Substitutions in a minibinder against SecB

The site on SecB, a bacterial protein-export chaperone, posed a problem of mixed chemistry. A helix and the loop after it presented nonpolar side chains among charged groups, polar groups and exposed backbone. A binder had to cover the nonpolar surface without leaving buried polar atoms unpaired. All structures and outcomes here were computed rather than measured, so every effect on binding is a prediction.

Target sequence: MNIQIKGSVLDFFKLEKSNWVDESLSDDKCNGELSFGFTPEFYDDSKAYDIVFNMKFNHREGIEFTMMYRAQFITDDVITDEFKESPFVFVNSPAIAYPFLRAYVSNVLLMSGYEPMMLPTINFQKLYKDKQAKDKMSSNTL

Starting minibinder, 79 residues: MSMEEKVKEAEAELEVEVEKAVERLKARGDLRLAKRYAGMMRRVKRMVEYILNAPDYTDYEARSFIALMQNFKQMAKNQ

Backbone model:
């Protein structure tokens, strides 16, 4: 099975003034805690799917950053139920999309006149292994 | 030329033009806009540090940032 990113779209984006203050924030950091996740979305099309990233954080310059970023993928073979739960979807896909997302976030902040923020390195494989452990525990306890 | 050298070259070229723009803006009394250009340059330098120190940055990330710096350079030249 081969996967390929074909494009991306911005579903939602908001920069909103906020009263957030964190006096404990170090001088070399411009943001509070990052809320970050992603959700795969599948369609009737048998060879296309999306990875939808959601993120939110407060910025030290008095804004709240919210974004929903949709990375669009295609496959060279029919998408099965097994594929939908596979590392192709939960590891490879978000890892392929992440550099595009990271550039977008930093560049949008710069273009908007704010201190840039580099999204952290994410271990998508660890997130997937943690998900599998939770799913196994839920199944076993019933 | 390495991608690191390209980023640093674009940063240096932008800084020259920003310094010129700030001087022209101050000379004509536009202190608010002069401060905006100086602030933008400071933020660009921070972004250069982030990209060059990130262990997993990609050529795409660097090239997109270089394109943004080229845009800022043209804006500074127009002041």
């Amino acid at each position: 099975m081969n996967i390929q990113i074909k494009g991306s779209v911005l579903d939602f984006f908001k920069l909103e003034k906020s009263n957030w203050v964190d006096e404990s924030l170090s001088d070399d950091k411009c943001n509070g805690e990052l809320s970050f996740g992603f959700t795969p979305e599948f369609y009737d099309d048998s060879k296309a799917y999306d990875i939808v990233f959601n993120m939110k954080f407060n910025h030290r310059e008095g804004i709240e950053f919210t974004m929903m970023y949709r990375a669009q993928f295609i496959t060279d073979d029919v998408i099965t139920d097994e594929f939908k739960e596979s590392p192709f979807v939960f590891v490879n896909s978000p890892a392929i999309a992440y550099p595009f997302l990271r550039a977008y976030v930093s560049n949008v902040l710069l273009m908007s006149g704010y201190e840039p923020m580099m999204l952290p390195t994410i271990n998508f494989q660890k997130l997937y292994k943690d998900k599998q452990a939770k799913d196994k525990m839920s199944s076993n306890t019933l | 030329m390495s991608m690191e050298e390209k980023v640093k070259e674009a940063e240096a070229e932008l800084e020259v033009e920003v310094e010129k723009a700030v001087e022209r803006l101050k000379a004509r009394g536009d202190l608010r806009l002069a401060k905006r250009y100086a602030g933008m340059m400071r933020r660009v330098k921070r972004m250069v540090e982030y990209i060059l120190n990130a262990p997993d940055y990609t050529d795409y990330e660097a090239r997109s940032f270089i394109a943004l710096m080229q845009n800022f350079k043209q804006m500074a030249k127009n002041q």

In the starting model, binder helix 2 lay mainly along the target loop from Gly113 to Met118. Binder helix 3 faced the target helix from Pro99 to Met111, and the loop joining the two binder helices reached target Pro99 and Arg102. Each candidate was made from and compared with the parent sequence, meaning the best design up to that point.

Candidate 1, V44W, seemed to hurt predicted binding badly. Binder Val44, in helix 2, had only grazed target Leu110, and with tryptophan there the complex could not be modelled reliably. The indole was probably too large for a position at the margin of the contact. The parent sequence was kept.

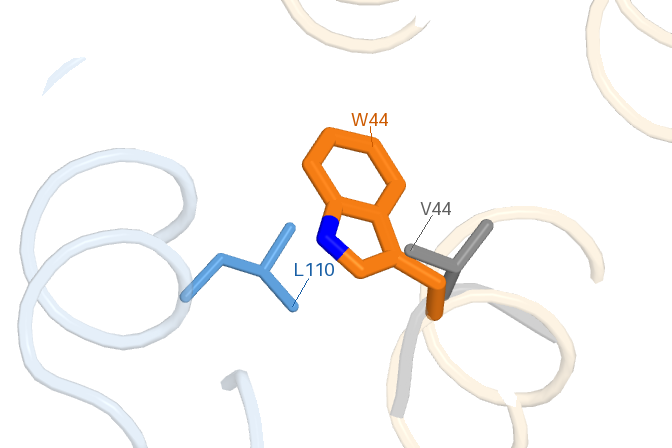
V44W near target Leu110, overlaid on the parent pose, with the old side chain in gray, the new one in orange and the target in blue. Each close-up shows one of several predicted models, with close polar atoms joined by dashes; the text counts only contacts that most of the models share.

Candidate 2 modified the binder through M47I+L68E, and its predicted affinity fell steeply. Binder Met47 had rested against target Ser106, Leu110 and Pro116, and binder Leu68 against Asn107, Leu110 and Met111. No dependable pose emerged for the variant. Burying a carboxylate against leucine and methionine is costly, and branched isoleucine lacks the reach of methionine, so either substitution could have been responsible. Both were dropped.

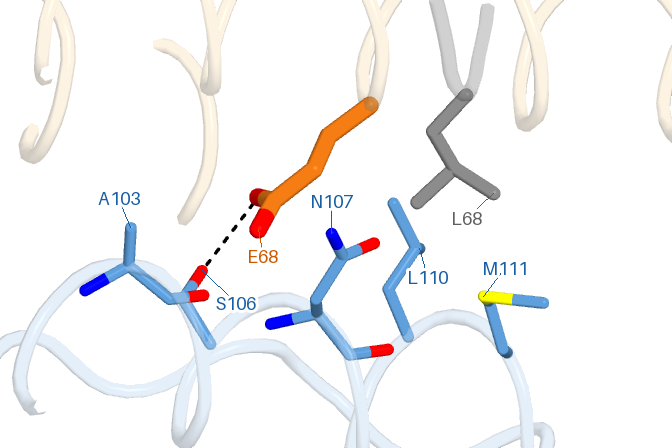
L68E with target Ala103, Ser106, Asn107, Leu110 and Met111.

For this binder, M47A in candidate 3 hindered predicted binding. Alanine removed most of a side chain that had spanned Leu110 in the target helix and Pro116 in the target loop. The variant's placement was uncertain, but an unfilled space between those elements was a reasonable explanation. Met47 stayed in the parent sequence.

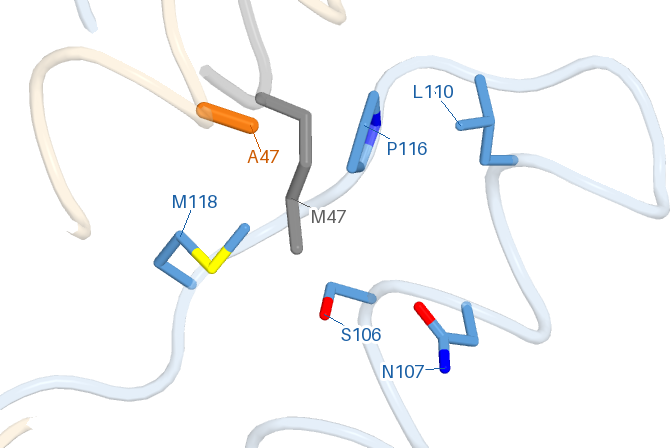
M47A among target Ser106, Leu110, Pro116 and Met118.

F65V, placed in the parent sequence as candidate 4, seemed strongly unfavorable to modelled binding. The ring of binder Phe65 had extended from helix 3 onto target Leu110. Valine is shorter and less suited to a helix, so it may have given up that contact and loosened the helix too. No convincing complex was obtained, and the substitution was set aside.

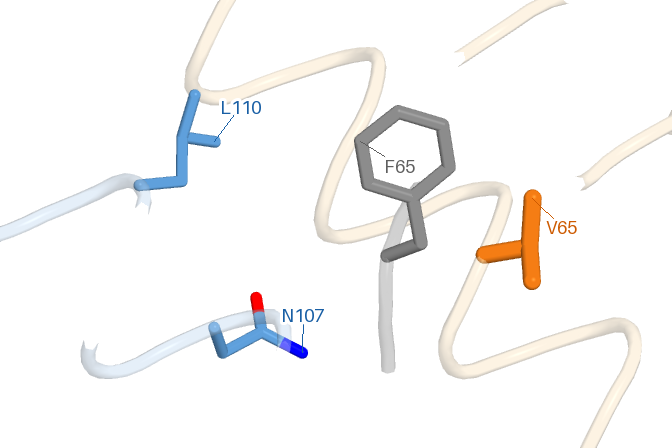
F65V beside target Asn107 and Leu110.

Against the parent sequence, N71L in candidate 5 won on predicted binding by a wide margin. Neither asparagine nor leucine at this helix 3 position kept a steady contact with the target, so the contacts did not explain the gain. Leucine favors helices more than asparagine does and may have stabilized the binder itself. N71L was carried forward into the parent sequence.

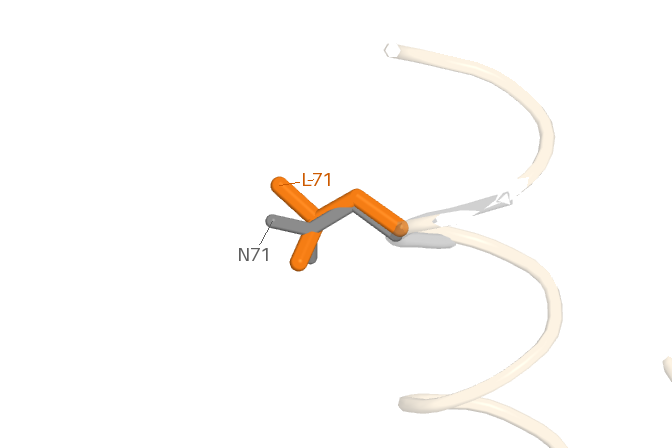
N71L on the binder, with no target residue near enough to be drawn.

Candidate 6, R43E+Y60F, appeared to do severe harm to predicted binding. Binder Arg43 had formed a salt bridge with target Glu61, hydrogen-bonded to the backbone of Gly113 and lain along Gly113 to Pro116. Binder Tyr60 had covered target Phe100 and Ala103. The variant could not be placed with confidence. Repulsion between the new glutamate and target Glu61 and Glu115 was plausible, though its effect could not be separated from the loss of the tyrosine hydroxyl. Neither substitution was kept.

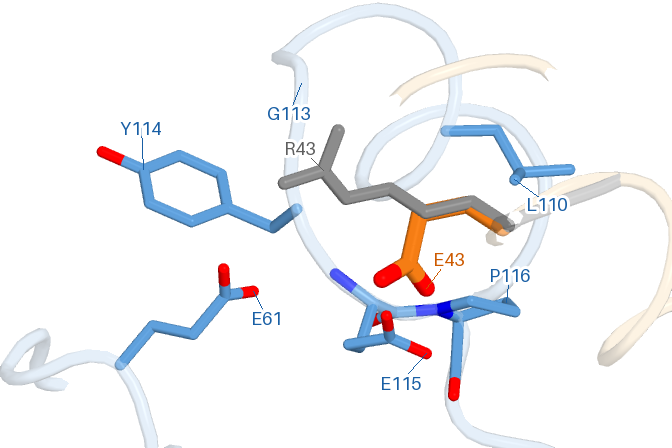
R43E overlaid on the parent pose, with target Glu61, Gly113, Tyr114, Glu115 and Pro116.

With Y60D in candidate 7, computed affinity dropped sharply, and no reliable bound arrangement was found. Aspartate replaced the ring that had lain on target Phe100 and Ala103 with a short, charged group. It would cover little of that nonpolar patch and would be costly to strip of water, which probably accounted for the loss. Tyr60 was retained.

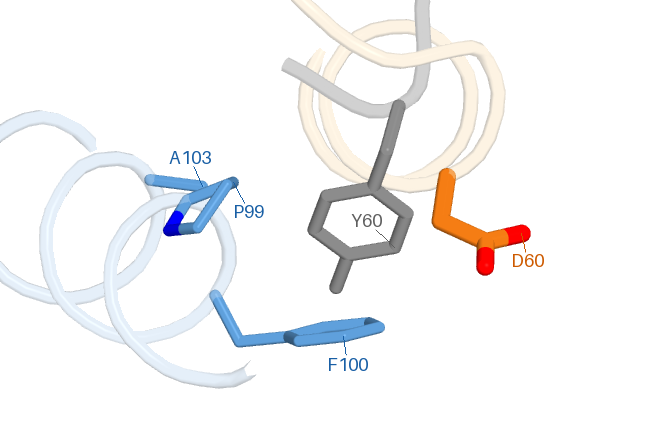
Y60D facing target Pro99, Phe100 and Ala103.

In candidate 8, F65W greatly hindered predicted binding. The contact between binder Phe65 and target Leu110 could not be followed into the variant, whose pose was unresolved. Since both the smaller valine and the larger tryptophan had fared badly, the space there appeared closely matched to a phenyl ring. The parent sequence was unchanged.

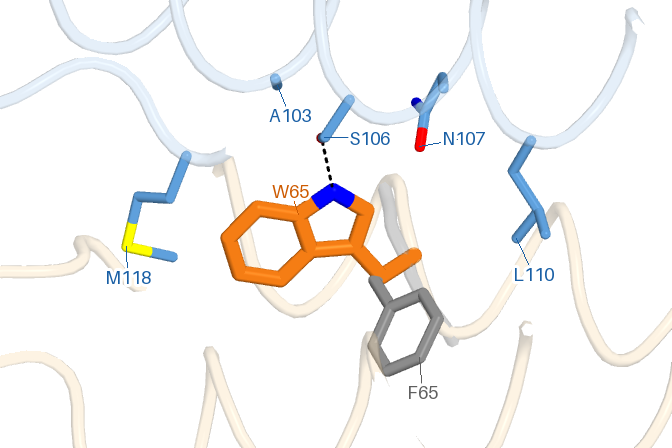
F65W with target Ala103, Ser106, Asn107, Leu110 and Met118.

R43Y, introduced in candidate 9, looked highly unfavorable to modelled binding. Binder Tyr43 still lay against target Tyr114, Glu115 and Pro116, but the salt bridge to target Glu61 became a hydrogen bond and the contacts with Gly113 disappeared. Binder Tyr50 also came away from target Pro116. Covering the loop seemed insufficient without the positive charge and the backbone hydrogen bond, and Arg43 was kept.

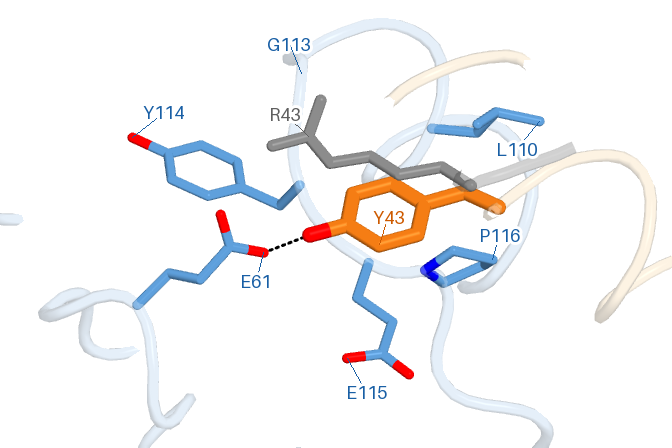
R43Y with target Glu61 and the loop from Gly113 to Pro116.

Compared with the parent sequence, E61L in candidate 10 lost heavily on predicted binding. The binder's own Glu61, in helix 3, had touched target Pro99 and Arg102 and formed a salt bridge with that arginine. Leucine offered nonpolar bulk but no countercharge, which may explain why no trustworthy pose was found. It was not carried forward.

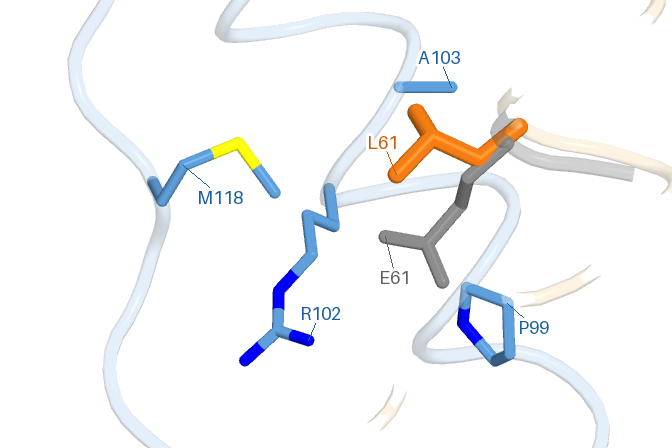
Binder substitution E61L near target Pro99, Arg102 and Ala103.

Candidate 11, D56L, seemed very damaging to predicted binding. Asp56, in the binder loop, had held target Arg102 through a salt bridge and a backbone hydrogen bond, and had also touched and hydrogen-bonded to target Thr121. Leu56 made only glancing contact with either residue. This polar corner of the site apparently needed the carboxylate, and the aspartate stayed.

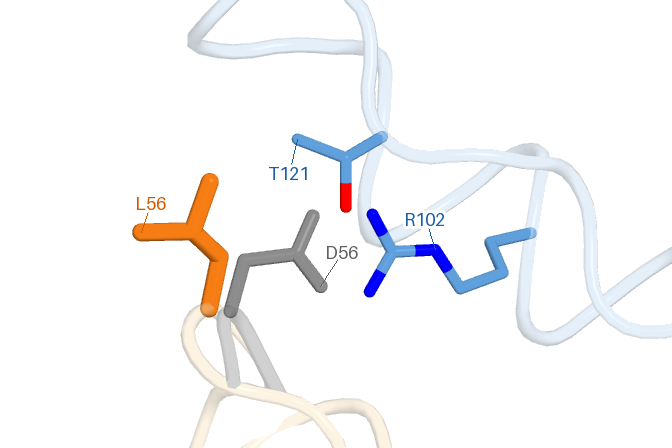
D56L beside target Arg102 and Thr121.

Candidate 12 altered the same loop through T58V, and modelled affinity fell a long way. Valine sat on target Pro99 as threonine had, while binder Arg43 lost its packing against target Gly113. These small differences hardly explained so large an effect. A threonine just ahead of a helix often caps it through its hydroxyl, so the start of helix 3 may have been destabilized. Thr58 was kept.

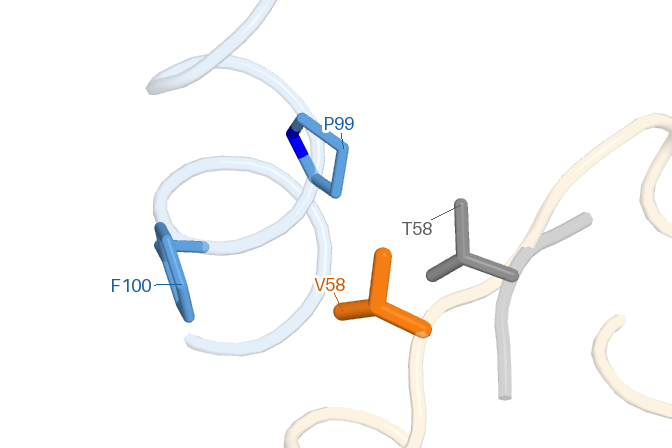
T58V next to target Pro99 and Phe100.

For candidate 13, Y50F+L68K was a major hindrance to predicted binding. Binder Tyr50 had contacted target Pro116 and Met118, while binder Leu68 had met Asn107, Leu110 and Met111. The variant gave no credible pose. As in candidate 2, a charge at position 68 would have faced largely nonpolar surface, but again a second substitution prevented a firm assignment. The pair was discarded.

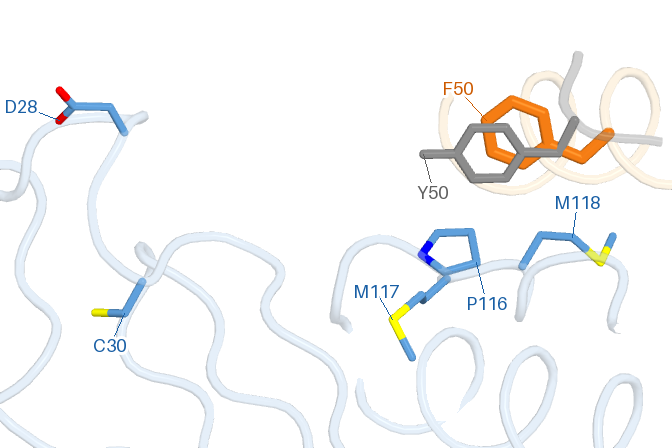
Y50F with target Asp28, Cys30, Pro116, Met117 and Met118.

R46Y+M47Q, put into the parent sequence as candidate 14, appeared deeply unfavorable to computed binding. Binder Arg46 had leaned on target Pro116, and binder Met47 on Ser106, Leu110 and Pro116. The new contacts could not be established. Glutamine brought a polar amide to a mostly nonpolar spot, and tyrosine removed a positive charge near target Glu115. Either might have mattered, and neither was kept.

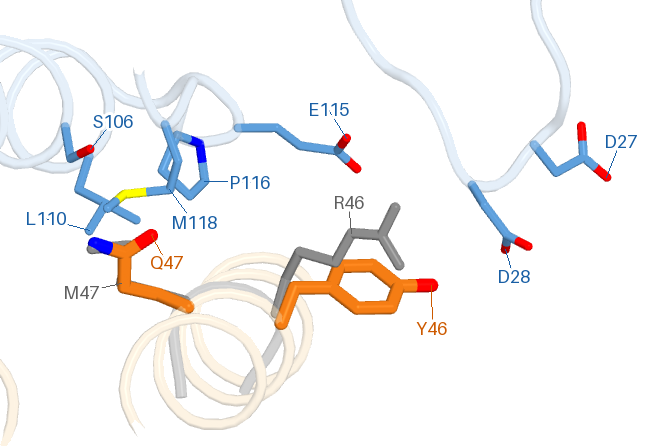
R46Y+M47Q with target Asp28, Ser106, Leu110, Glu115 and Pro116.

Against the parent sequence, R43K in candidate 15 lost on predicted binding. Lysine preserved the salt bridge to target Glu61, the hydrogen bond to the Gly113 backbone and the contacts with Tyr114, Glu115 and Pro116, giving up only the packing on Gly113. The loss was milder than with tyrosine, suggesting that the charge mattered and that the broad, flat end of arginine added a better fit. Arg43 remained.

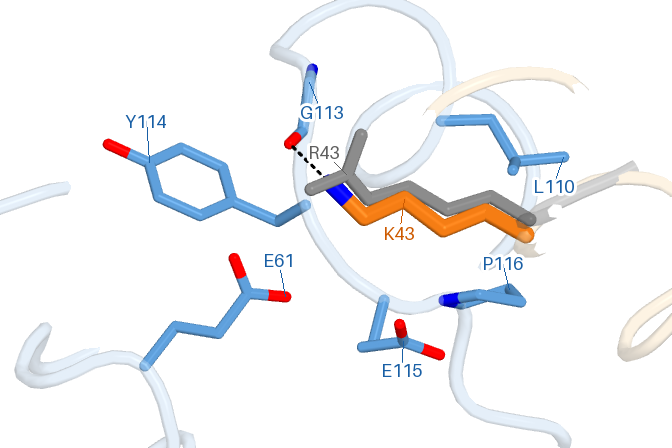
R43K with target Glu61, Gly113, Tyr114, Glu115 and Pro116.

Candidate 16, I51G+D56L, seemed to hurt predicted binding greatly and left the binder without a well-defined placement. It removed the carboxylate that had engaged target Arg102 and Thr121, along with a binder isoleucine that had brushed target Met118. Glycine may have weakened helix 2, but D56L alone had already been very harmful, so little could be concluded about position 51. Both substitutions were dropped.

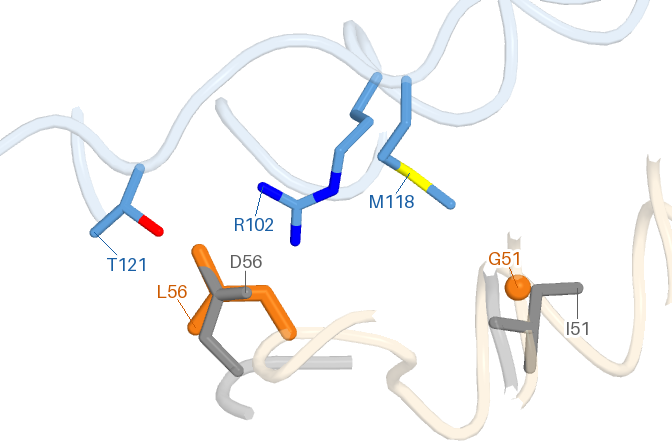
I51G+D56L near target Arg102, Met118 and Thr121.

Candidate 17 changed the binder through M47Y, and its predicted affinity rose. Binder Tyr47 met the same target residues as methionine had, namely Ser106, Leu110 and Pro116, although binder Tyr50 lost contact with target Met118. A broad, rigid ring probably filled the space between the target helix and loop better than a flexible chain, in keeping with the loss seen for alanine. M47Y joined N71L in the parent sequence.

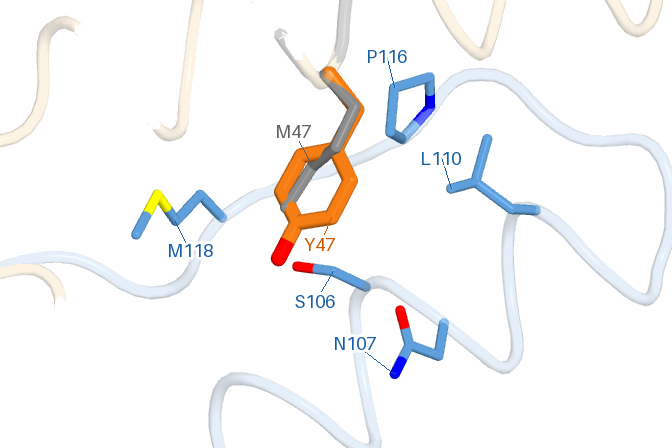
M47Y among target Ser106, Leu110, Pro116 and Met118.

In candidate 18, Y50L+Y57W helped predicted binding. Binder Tyr50 had been resting only on target Pro116, whereas Leu50 reached Pro116, Met117 and Met118. Binder Trp57, like the tyrosine before it, only skimmed target Arg102 and Met118. Elsewhere, binder Arg46 gained a hydrogen bond to the backbone of target Asp28, and binder Phe72 lost contact with target Leu110. The wider nonpolar coverage by leucine was a plausible cause, but neither substitution was tested alone. Both were carried forward.

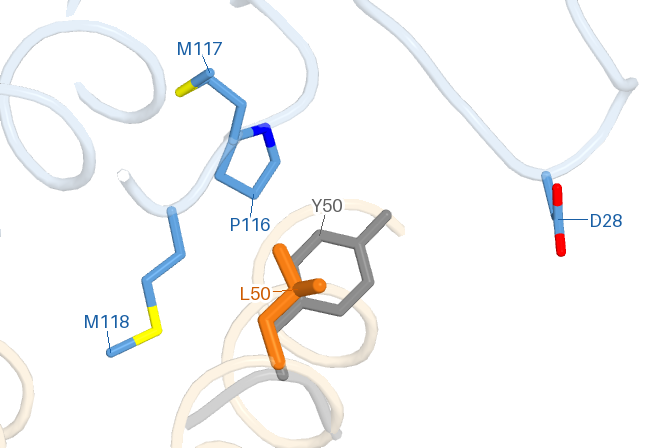
Y50L with target Asp28, Pro116, Met117 and Met118.

Y47N, placed in that parent sequence as candidate 19, seemed unfavorable to modelled binding. Binder Asn47 still touched target Leu110 and Pro116 but no longer reached Ser106, and binder Ala54 lost its contact with target Met118. A short polar side chain presumably underfilled the space and matched its nonpolar walls poorly. Tyr47 was kept.

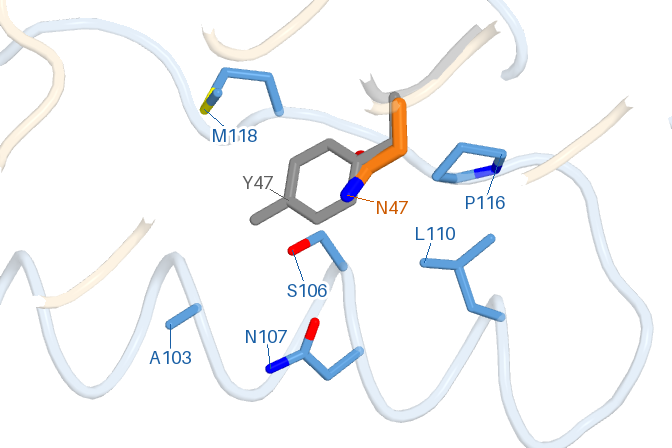
Y47N among target Ser106, Asn107, Leu110, Pro116 and Met118.

The best design overall was candidate 18, which carried M47Y+Y50L+Y57W+N71L relative to the start. Its predicted binding was far better than that of the starting design, and its interface was modelled with confidence.

Final sequence: MSMEEKVKEAEAELEVEVEKAVERLKARGDLRLAKRYAGMMRRVKRYVELILNAPDWTDYEARSFIALMQLFKQMAKNQ

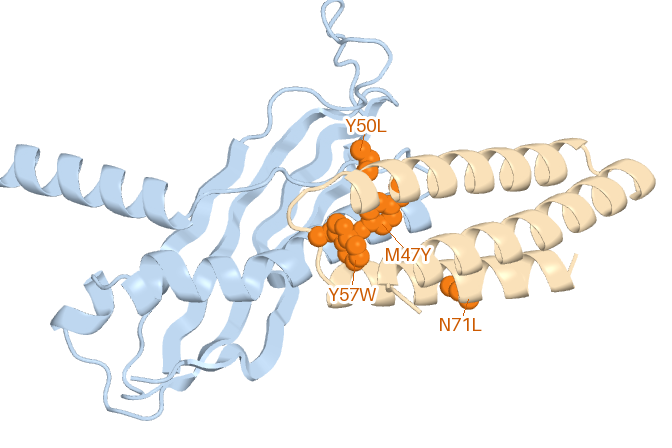
The whole final complex, with SecB in pale blue, the binder in pale orange and the side chains that differ from the start as orange spheres.

The predictions favored a binder with a closely fitted nonpolar center over target Leu110, Pro116 and Met118. Binder position 47 did best with a large side chain spanning the target helix and loop, with tyrosine ahead of methionine and both alanine and asparagine unfavorable. Position 65 preferred phenylalanine to valine or tryptophan, and Tyr60 suited target Phe100 and Ala103 far better than aspartate did. Leucines at binder positions 50 and 68 completed this surface, though the evidence for each came only from paired substitutions. Leucine was also strongly preferred to asparagine at position 71, without any steady target contact.

Around that center, the predictions favored matched polar groups. Binder Asp56 and Glu61 paired with target Arg102, and Thr58 sat over target Pro99. Arginine was the best residue tried at binder position 43, although in the final model it lay along target Gly113 to Pro116 without its earlier polar bonds, while binder Arg46 paired with target Glu115. The changes to avoid were replacing those acids or the threonine with nonpolar residues, giving up Arg43, putting a bulky ring at position 44, shortening position 47, and placing a charge on the nonpolar face at position 60 or, less certainly, position 68.